# A nanobody against the strand and helix surface of SecB

The surface covered by this nanobody combined an extended β-strand, its neighbouring strands and nearby helices, mixing hydrophobic side chains with polar and charged ones. It belonged to the preprotein translocase subunit SecB of Shewanella sp. c952. All structures and binding outcomes were computed, not measured at the bench.

Target sequence: MDRAGGNWNPQINLDLQTGVTELSPEIQEVVLTVTVSAKQGEKTAFLVEVKQAGVFLLRNLSEEDTKRAFGAICPNVLFPYARAQVSHLVTQGGFPQLLLPPVNFDALFAANANQSSPDAPGNPQPN

Starting nanobody: QVQLQESGGGLVQAGGSLRLSCAASGRTRSLQEMGWFRQAPGKEREFVATINLISDRTYYTDSVKGRFTISRDNAKNTVYLQMNSLKPDDTAVYYCAASNWFDYDPEERVDMDYWGQGTQVTVSS

Co-folded model of the target and the binder:
């Protein structure tokens, strides 16, 4: 790693995604994908992508509770494992240690609920 | 496997309105996002609007903000695009798309896993 002291000042971008695959009516595979990129100037120093999967039993849930499970509960369970793998891969790549801050998916899910992009039209009835 | 079927396209005069529908069938419980893309003749396909099926958050490309509204019917696996104040520049084939992936960062676009066959929207001057 060829860095002068204090010269390592990358822009860190963190992307979080979940994916769901139905294995049976009550059993779902949930995959949390954590993508971390570090850019210094216009060049990408590293890109790490970790996919952490888990198999979850979802039984007797309403649609609303199922949404919360996929959007918050399941990824909250998966994130500590993904975070550890990110730190490991970055260090193995010869870069300074990167430890992702804790992520509260309940808060992320709540912040995304009923929120539109900044100039989204909304639909007041003429309205 | 998910199948998407668009409907509601057609010919309309500038300033008019259309409502597109997209019905999803198959293994739809795992869908995380649905939306609309469009492709005008000679141009690349572009993002129009999406709705996150987990959070109900909506996203729009700048050129349609204030004119188009994406919505869904919770009891049906159907997404709608209400298109108002249509302009000739809105003329395109509109594609419904869906994904098994949800992105928590609204500045990022998730690659779509499923696509419909498209419906033509033509706006005459």
């Amino acid at each position: 790693m060829d860095r002068a002291g204090g010269n390592w000042n990358p822009q860190i971008n963190l992307d979080l995604q979940t994916g769901v695959t139905e294995l049976s009516p009550e059993i779902q595979e949930v995959v949390l994908t954590v993508t971390v990129s570090a850019k210094q100037g216009e060049k990408t120093a590293f890109l790490v992508e970790v996919k952490q999967a888990g198999v979850f039993l979802l039984r007797n849930l309403s649609e609303e509770d199922t949404k919360r499970a996929f959007g918050a509960i399941c990824p909250n369970v998966l994130f500590p494992y993904a975070r550890a793998q990110v730190s490991h891969l970055v260090t193995q790549g010869g870069f300074p240690q990167l430890l992702l801050p804790p992520v509260n998916f309940d808060a992320l899910f709540a912040a995304n609920a009923n929120q539109s992009s900044p100039d989204a039209p909304g639909n007041p009835q003429p309205n | 496997q998910v199948q998407l079927q668009e409907s509601g396209g057609g010919l309309v005069q500038a300033g008019g309105s259309l409502r597109l529908s997209c019905a999803a069938s198959g293994r739809t419980r795992s869908l995380q996002e649905m939306g609309w893309f469009r492709q005008a003749p000679g141009k690349e396909r572009e993002f129009v609007a999406t709705i996150n099926l987990i959070s109900d958050r909506t996203y729009y490309t700048d050129s349609v903000k204030g004119r188009f509204t994406i919505s869904r019917d919770n009891a049906k696996n159907t997404v709608y695009l209400q298109m108002n104040s249509l302009k000739p520049d809105d003329t395109a084939v509109y594609y419904c798309a869906a994904s098994n992936w949800f992105d928590y960062d609204p500045e990022e676009r998730v690659d779509m896993d499923y696509w419909g066959q498209g419906t033509q929207v033509t706006v005459s001057s």

Numbering runs sequentially along each chain, without an antibody scheme. Target residues are labelled SecB, and all others are the nanobody's. Each trial modified the best design so far, the incumbent, and was compared with it. Only improvements were kept.

## The distal part of CDR3

Trial 1, R109A with V110S, ranked far better than the start and became the incumbent. The nanobody went from an uncertain placement to a defined one, yet neither new residue contacted SecB consistently. Direct contacts did not explain the gain, though smaller side chains may have let CDR3 adopt a suitable shape.

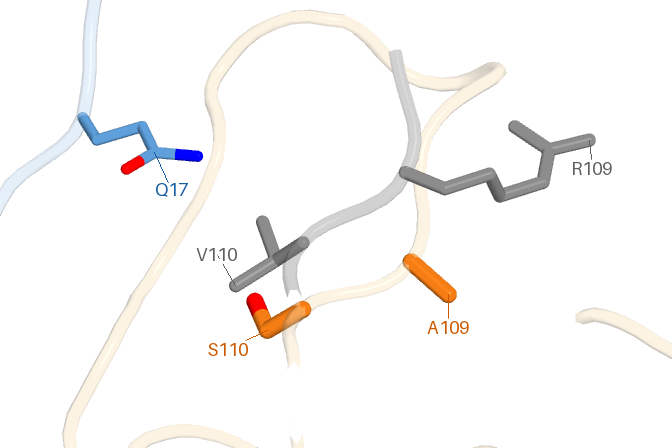
R109A and V110S with SecB Q17, showing old side chains in gray, new ones in orange and target residues in blue. The close-ups each come from a single predicted structure, whose polar contacts are dashed; the text goes by what most predictions agree on, which may be fewer bonds.

## CDR1 and its neighbouring loops

Trial 2 paired R29Y in CDR1 with I54E in CDR2, and predicted binding was far weaker. R29 had hydrogen-bonded to SecB T66 and the SecB P25 backbone, while I54 had rested against SecB K67, F70 and F109. The variant could not be placed reliably. Losing those bonds or putting a charge beside two phenylalanines could each have been responsible.

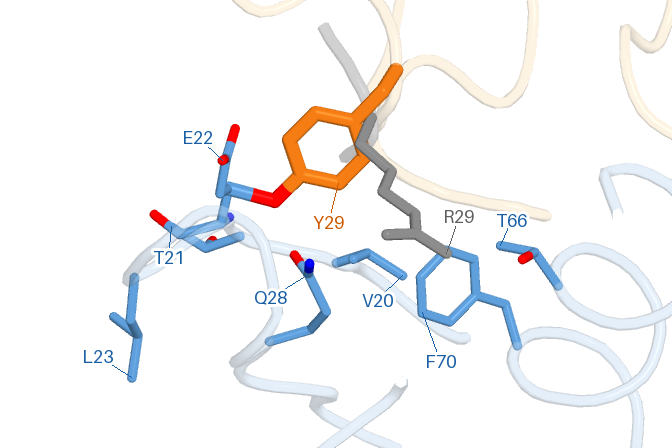
R29Y with SecB E22, Q28, T66 and F70.

In trial 3, R29E and the CDR3 mutation D103H ranked far worse. Again no dependable placement emerged. One mutation reversed the charge of a hydrogen-bond donor, and the other replaced an aspartate bonded to SecB Q17, so either was a plausible cause.

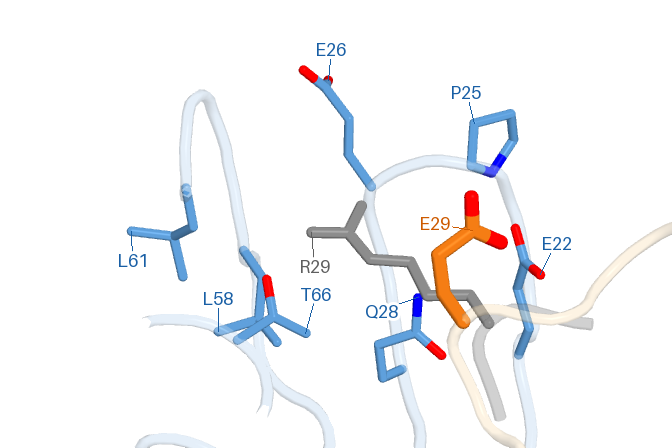
R29E with SecB E22, P25, E26 and T66.

Trial 4, R27G in CDR1 with T58H in CDR2, was predicted to be neutral. Glycine gave up R27's backbone-directed hydrogen bond and most of its packing at SecB E22, while T58 had only grazed SecB S117. Framework R72 also lost its salt bridge to SecB E63, suggesting that these contacts were dispensable.

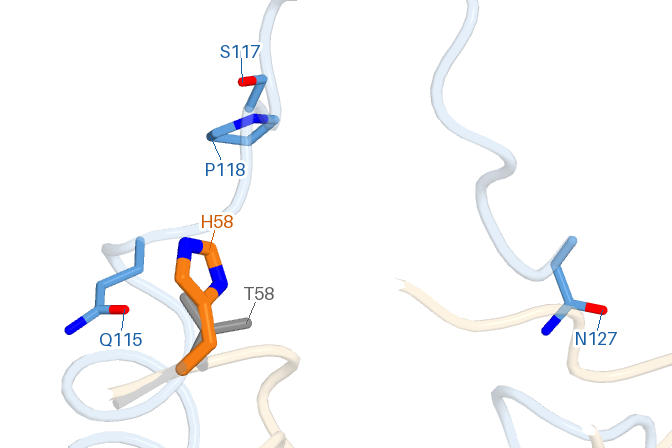
T58H with SecB Q115, S117 and P118.

With S30N in CDR1 and T58V, trial 5 ranked worse. N30 added SecB E22 to serine's contacts with SecB V20 and T21, and V58 lay against SecB S117. Meanwhile R29 lost its bond to SecB T66, and R27 and R72 lost contacts as in the previous trial. These exchanges offered no clear explanation.

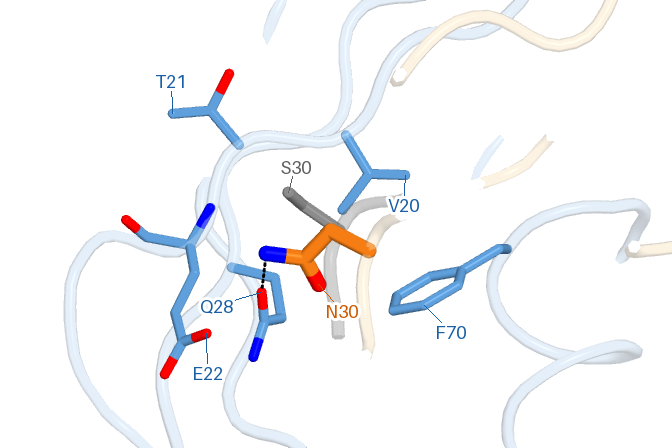
S30N with SecB V20, T21 and E22.

## Along the SecB strand

Trial 6 introduced Q32L in CDR1 and E108N in CDR3, and predicted affinity was higher. Q32 had touched SecB V20, whereas leucine spread across SecB T18, G19 and V20. N108 replaced a negative charge near SecB D15 with a hydrogen bond to it. F102 and Y104 gained contacts with SecB T18 as W101 lost its own, and the salt bridges from D56 and R72 disappeared. Better packing, less repulsion or both probably contributed, and both mutations were carried forward.

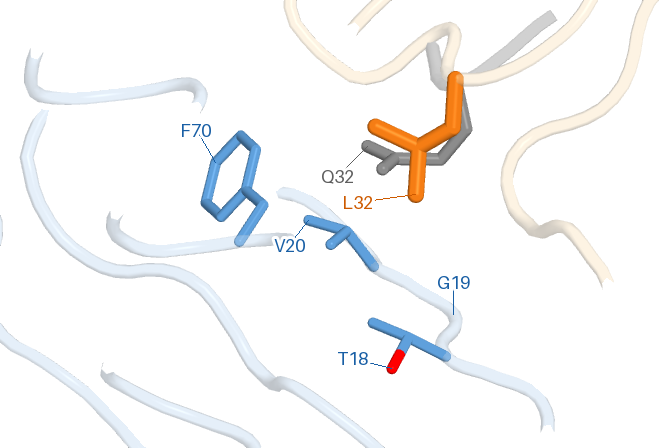
Q32L with SecB T18, G19, V20 and F70.

The CDR3 pair F102W and D103S, in trial 7, was expected to hurt. W102 kept the main-chain hydrogen bond with SecB T18 but packed against SecB N112 instead. Serine removed a like charge near SecB D15, yet sacrificed D103's bond and packing with SecB Q17. Extra strand contacts from W101 apparently did not compensate.

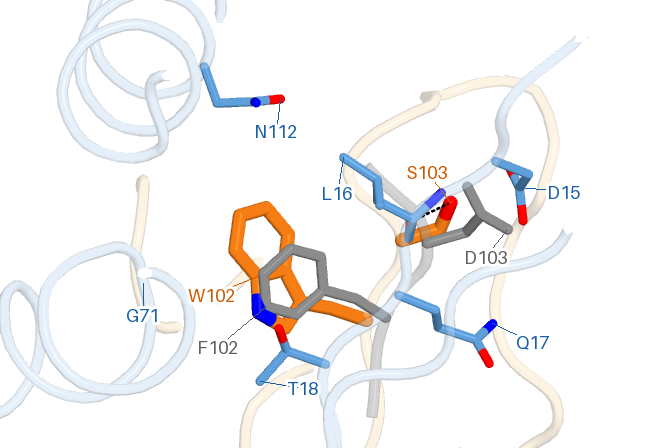
F102W and D103S with SecB D15, Q17, T18 and N112.

## Against the SecB helices

Trial 8, R29P with I54V, gave weaker predicted binding. Proline could not donate arginine's hydrogen bond to the SecB P25 backbone, and the nanobody shifted. Valine still met SecB K67 and F109, making the CDR1 mutation the likelier cause, although it was not isolated.

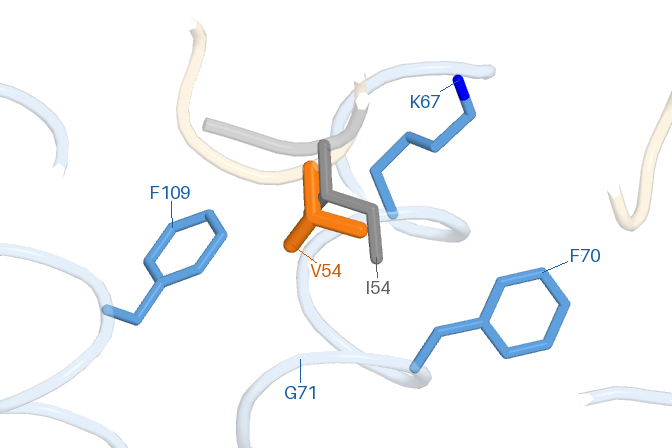
I54V with SecB K67, F70 and F109.

Trial 9 combined R57I in CDR2 with Y104R in CDR3 and ranked far worse. R57 had leaned on SecB N112. Y104 had lain against SecB L16, Q17 and T18 on the strand and SecB F105 and L108 on a helix, hydrogen-bonding to SecB T18 and the backbones of SecB L16 and G71. The variant had no credible placement, plausibly because arginine suited this partly hydrophobic site poorly.

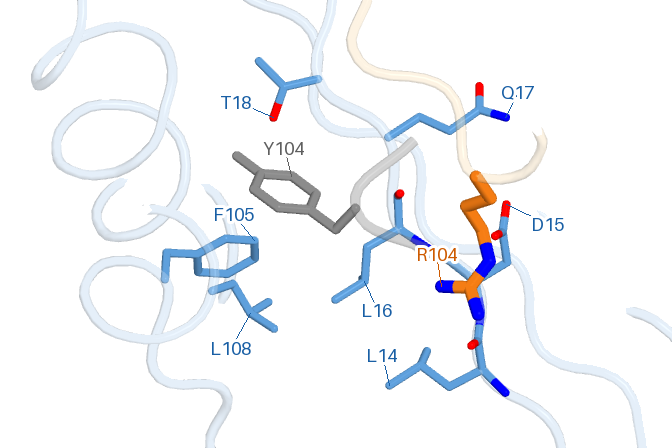
Y104R, laid onto the earlier design's pose, with SecB L16, T18, F105 and L108.

## The two ends of the strand

S30R and N108Y, in trial 10, were predicted to be strongly deleterious. R30 reached SecB E22 as well as SecB V20, but Y108 lost the bond to SecB D15. The nanobody moved, separating D103 from SecB Q17 and L32 from SecB G19. Added bulk at either end may have disturbed the fit.

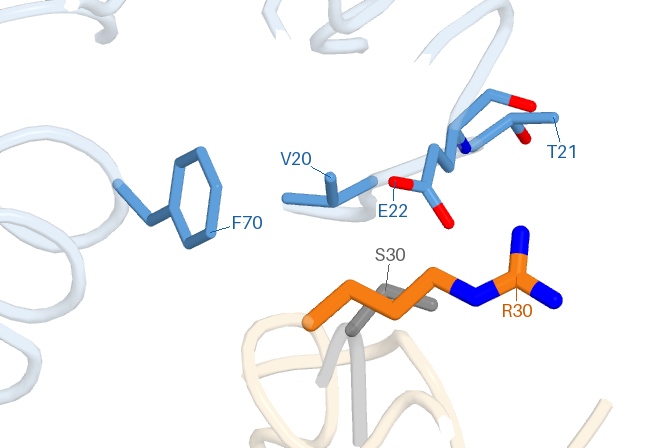
S30R with SecB V20, T21 and E22.

Trial 11, R27K with N108R, left predicted affinity about the same. K27 bonded to the SecB E22 backbone, R108 formed a salt bridge with SecB D15, and W101 gained packing while L32 and F102 lost some. Position 108 could thus accommodate a long side chain that engaged the aspartate, but the incumbent stayed.

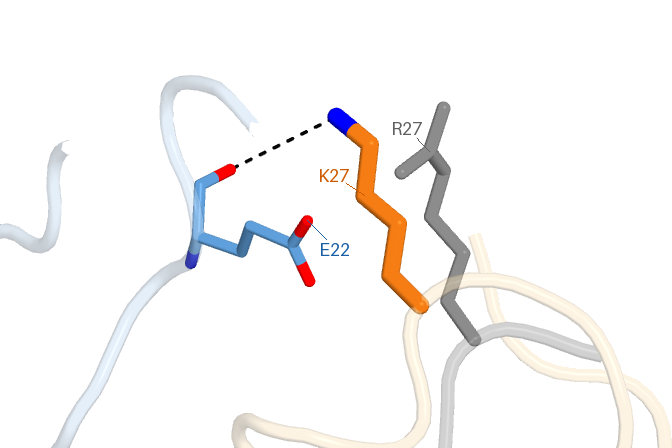
R27K with SecB E22.

## Between strand and helices

In trial 12, S30G with I54R ranked far worse. The model no longer settled on a binding position. Glycine removed the side chain beside SecB V20, and arginine brought positive charge to a site beside SecB K67 and F109. Both charges had now fared badly at position 54, consistent with a hydrophobic preference.

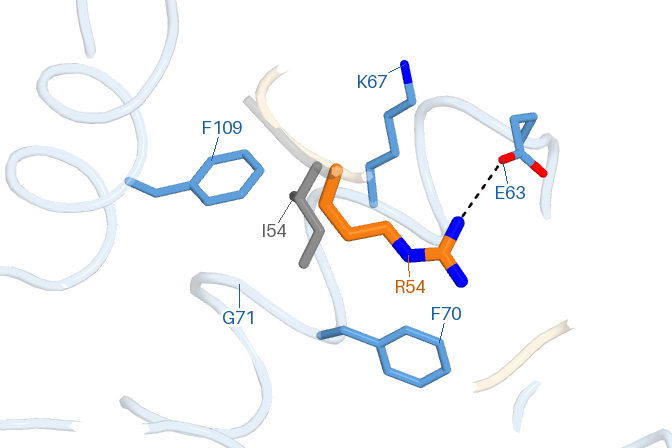
I54R with SecB E63, K67, F70 and F109.

Trial 13 brought together R29Q and F102W, and predicted affinity was much lower. The shorter glutamine lost the bond to the SecB P25 backbone. In a displaced complex, W102 kept its main-chain bond but exchanged packing on SecB T18 for SecB G71, F109 and N112. The larger ring may have drawn the loop toward the helices.

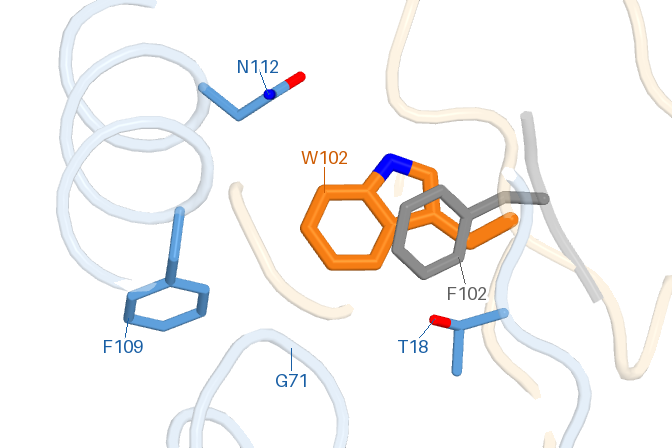
F102W with SecB T18, G71, F109 and N112.

S30T with T58G ranked about level with the incumbent in trial 14. Threonine, small and hydroxyl-bearing like serine, kept contact with SecB V20 and added SecB E22, while G58 made no lasting contact. The nanobody repositioned, linking the L53 backbone to SecB K67 and R72 to SecB E63, without net benefit.

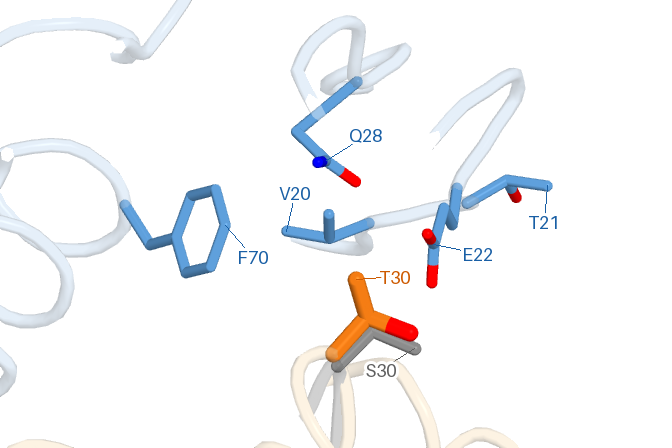
S30T with SecB V20, T21 and E22.

For trial 15, D103R with Y104S, predicted binding was far weaker. R103 still touched SecB Q17 but no longer hydrogen-bonded to it, and serine retained none of the tyrosine's contacts. The nanobody shifted and N108 lost its bond to SecB D15. As in trial 9, the missing aromatic ring was a likely cause.

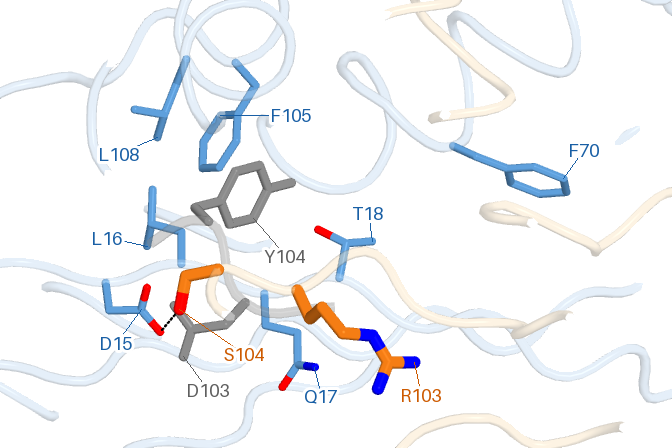
D103R and Y104S with SecB D15, Q17, F105 and L108.

## CDR2 and the helical patch

Trial 16, I54N with the CDR3 mutation W101T, was predicted to be deleterious. N54 bonded to the SecB K67 backbone but left SecB F109. T101 contacted SecB Q17 and G19, while D103 lost its hold on SecB Q17. The new polar bond apparently did not repay these losses.

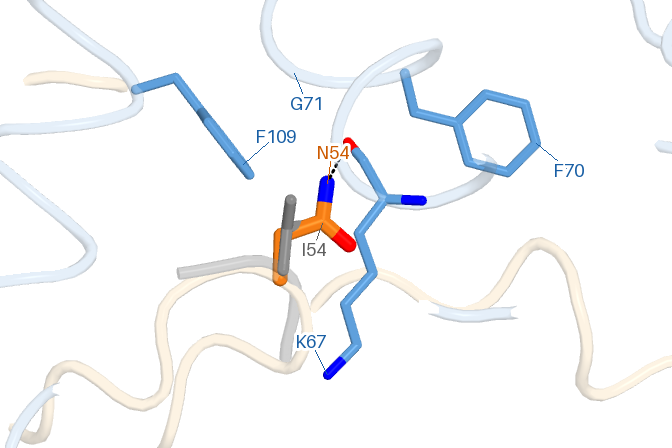
I54N with SecB K67, F70 and F109.

Trial 17 placed S55N and T58P in CDR2 and ranked better, so both were kept. S55 had only brushed SecB F109, N112 and A113. With the nanobody repositioned, N55 packed against SecB F109 and hydrogen-bonded to its backbone. P58 had no persistent contact but may have stiffened the loop, and the two effects could not be separated.

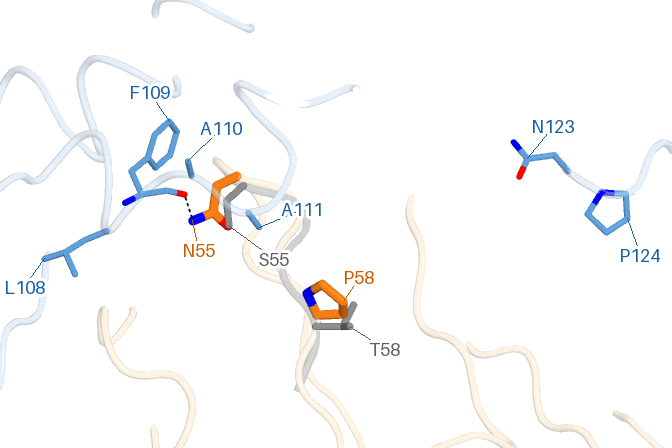
S55N and T58P with SecB L108, F109, A110 and P124.

## The interface as a whole

The best design came from trial 17 and carried Q32L, S55N, T58P, E108N, R109A and V110S. It ranked far better than the start, although its interface was predicted with only moderate confidence.

Final nanobody: QVQLQESGGGLVQAGGSLRLSCAASGRTRSLLEMGWFRQAPGKEREFVATINLINDRPYYTDSVKGRFTISRDNAKNTVYLQMNSLKPDDTAVYYCAASNWFDYDPENASDMDYWGQGTQVTVSS

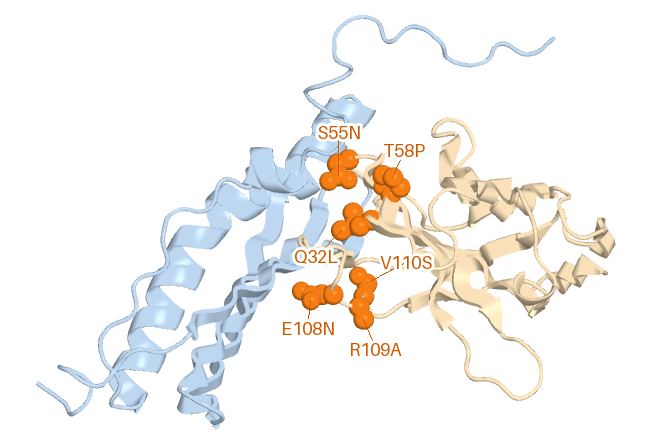
The final complex, with SecB in pale blue, the nanobody in pale orange and side chains differing from the start as orange spheres.

The predictions favored a CDR3 running along the SecB strand, with the backbones of N100, F102 and Y104 bonded to SecB V20, T18 and L16 respectively. They favored tyrosine at 104 to span strand and helix, the existing aromatics at 101 and 102, and aspartate at 103 facing SecB Q17. Position 108 did best with a hydrogen-bond donor for SecB D15, either asparagine or arginine, followed by small residues at 109 and 110.

In CDR1, the preferred pattern was arginine at 29 reaching the SecB P25 backbone, serine or threonine at 30, and leucine at 32 over the strand. In CDR2, it was isoleucine at 54 against SecB K67, F70 and F109, with asparagine at 55 and proline at 58.

Because mutations always came in pairs, each single-position preference remained an inference. The predictions argued against charged or polar residues at 54, tryptophan at 102, and replacing R29, D103 or Y104. Extra salt bridges around the edge of the site brought no evident gain.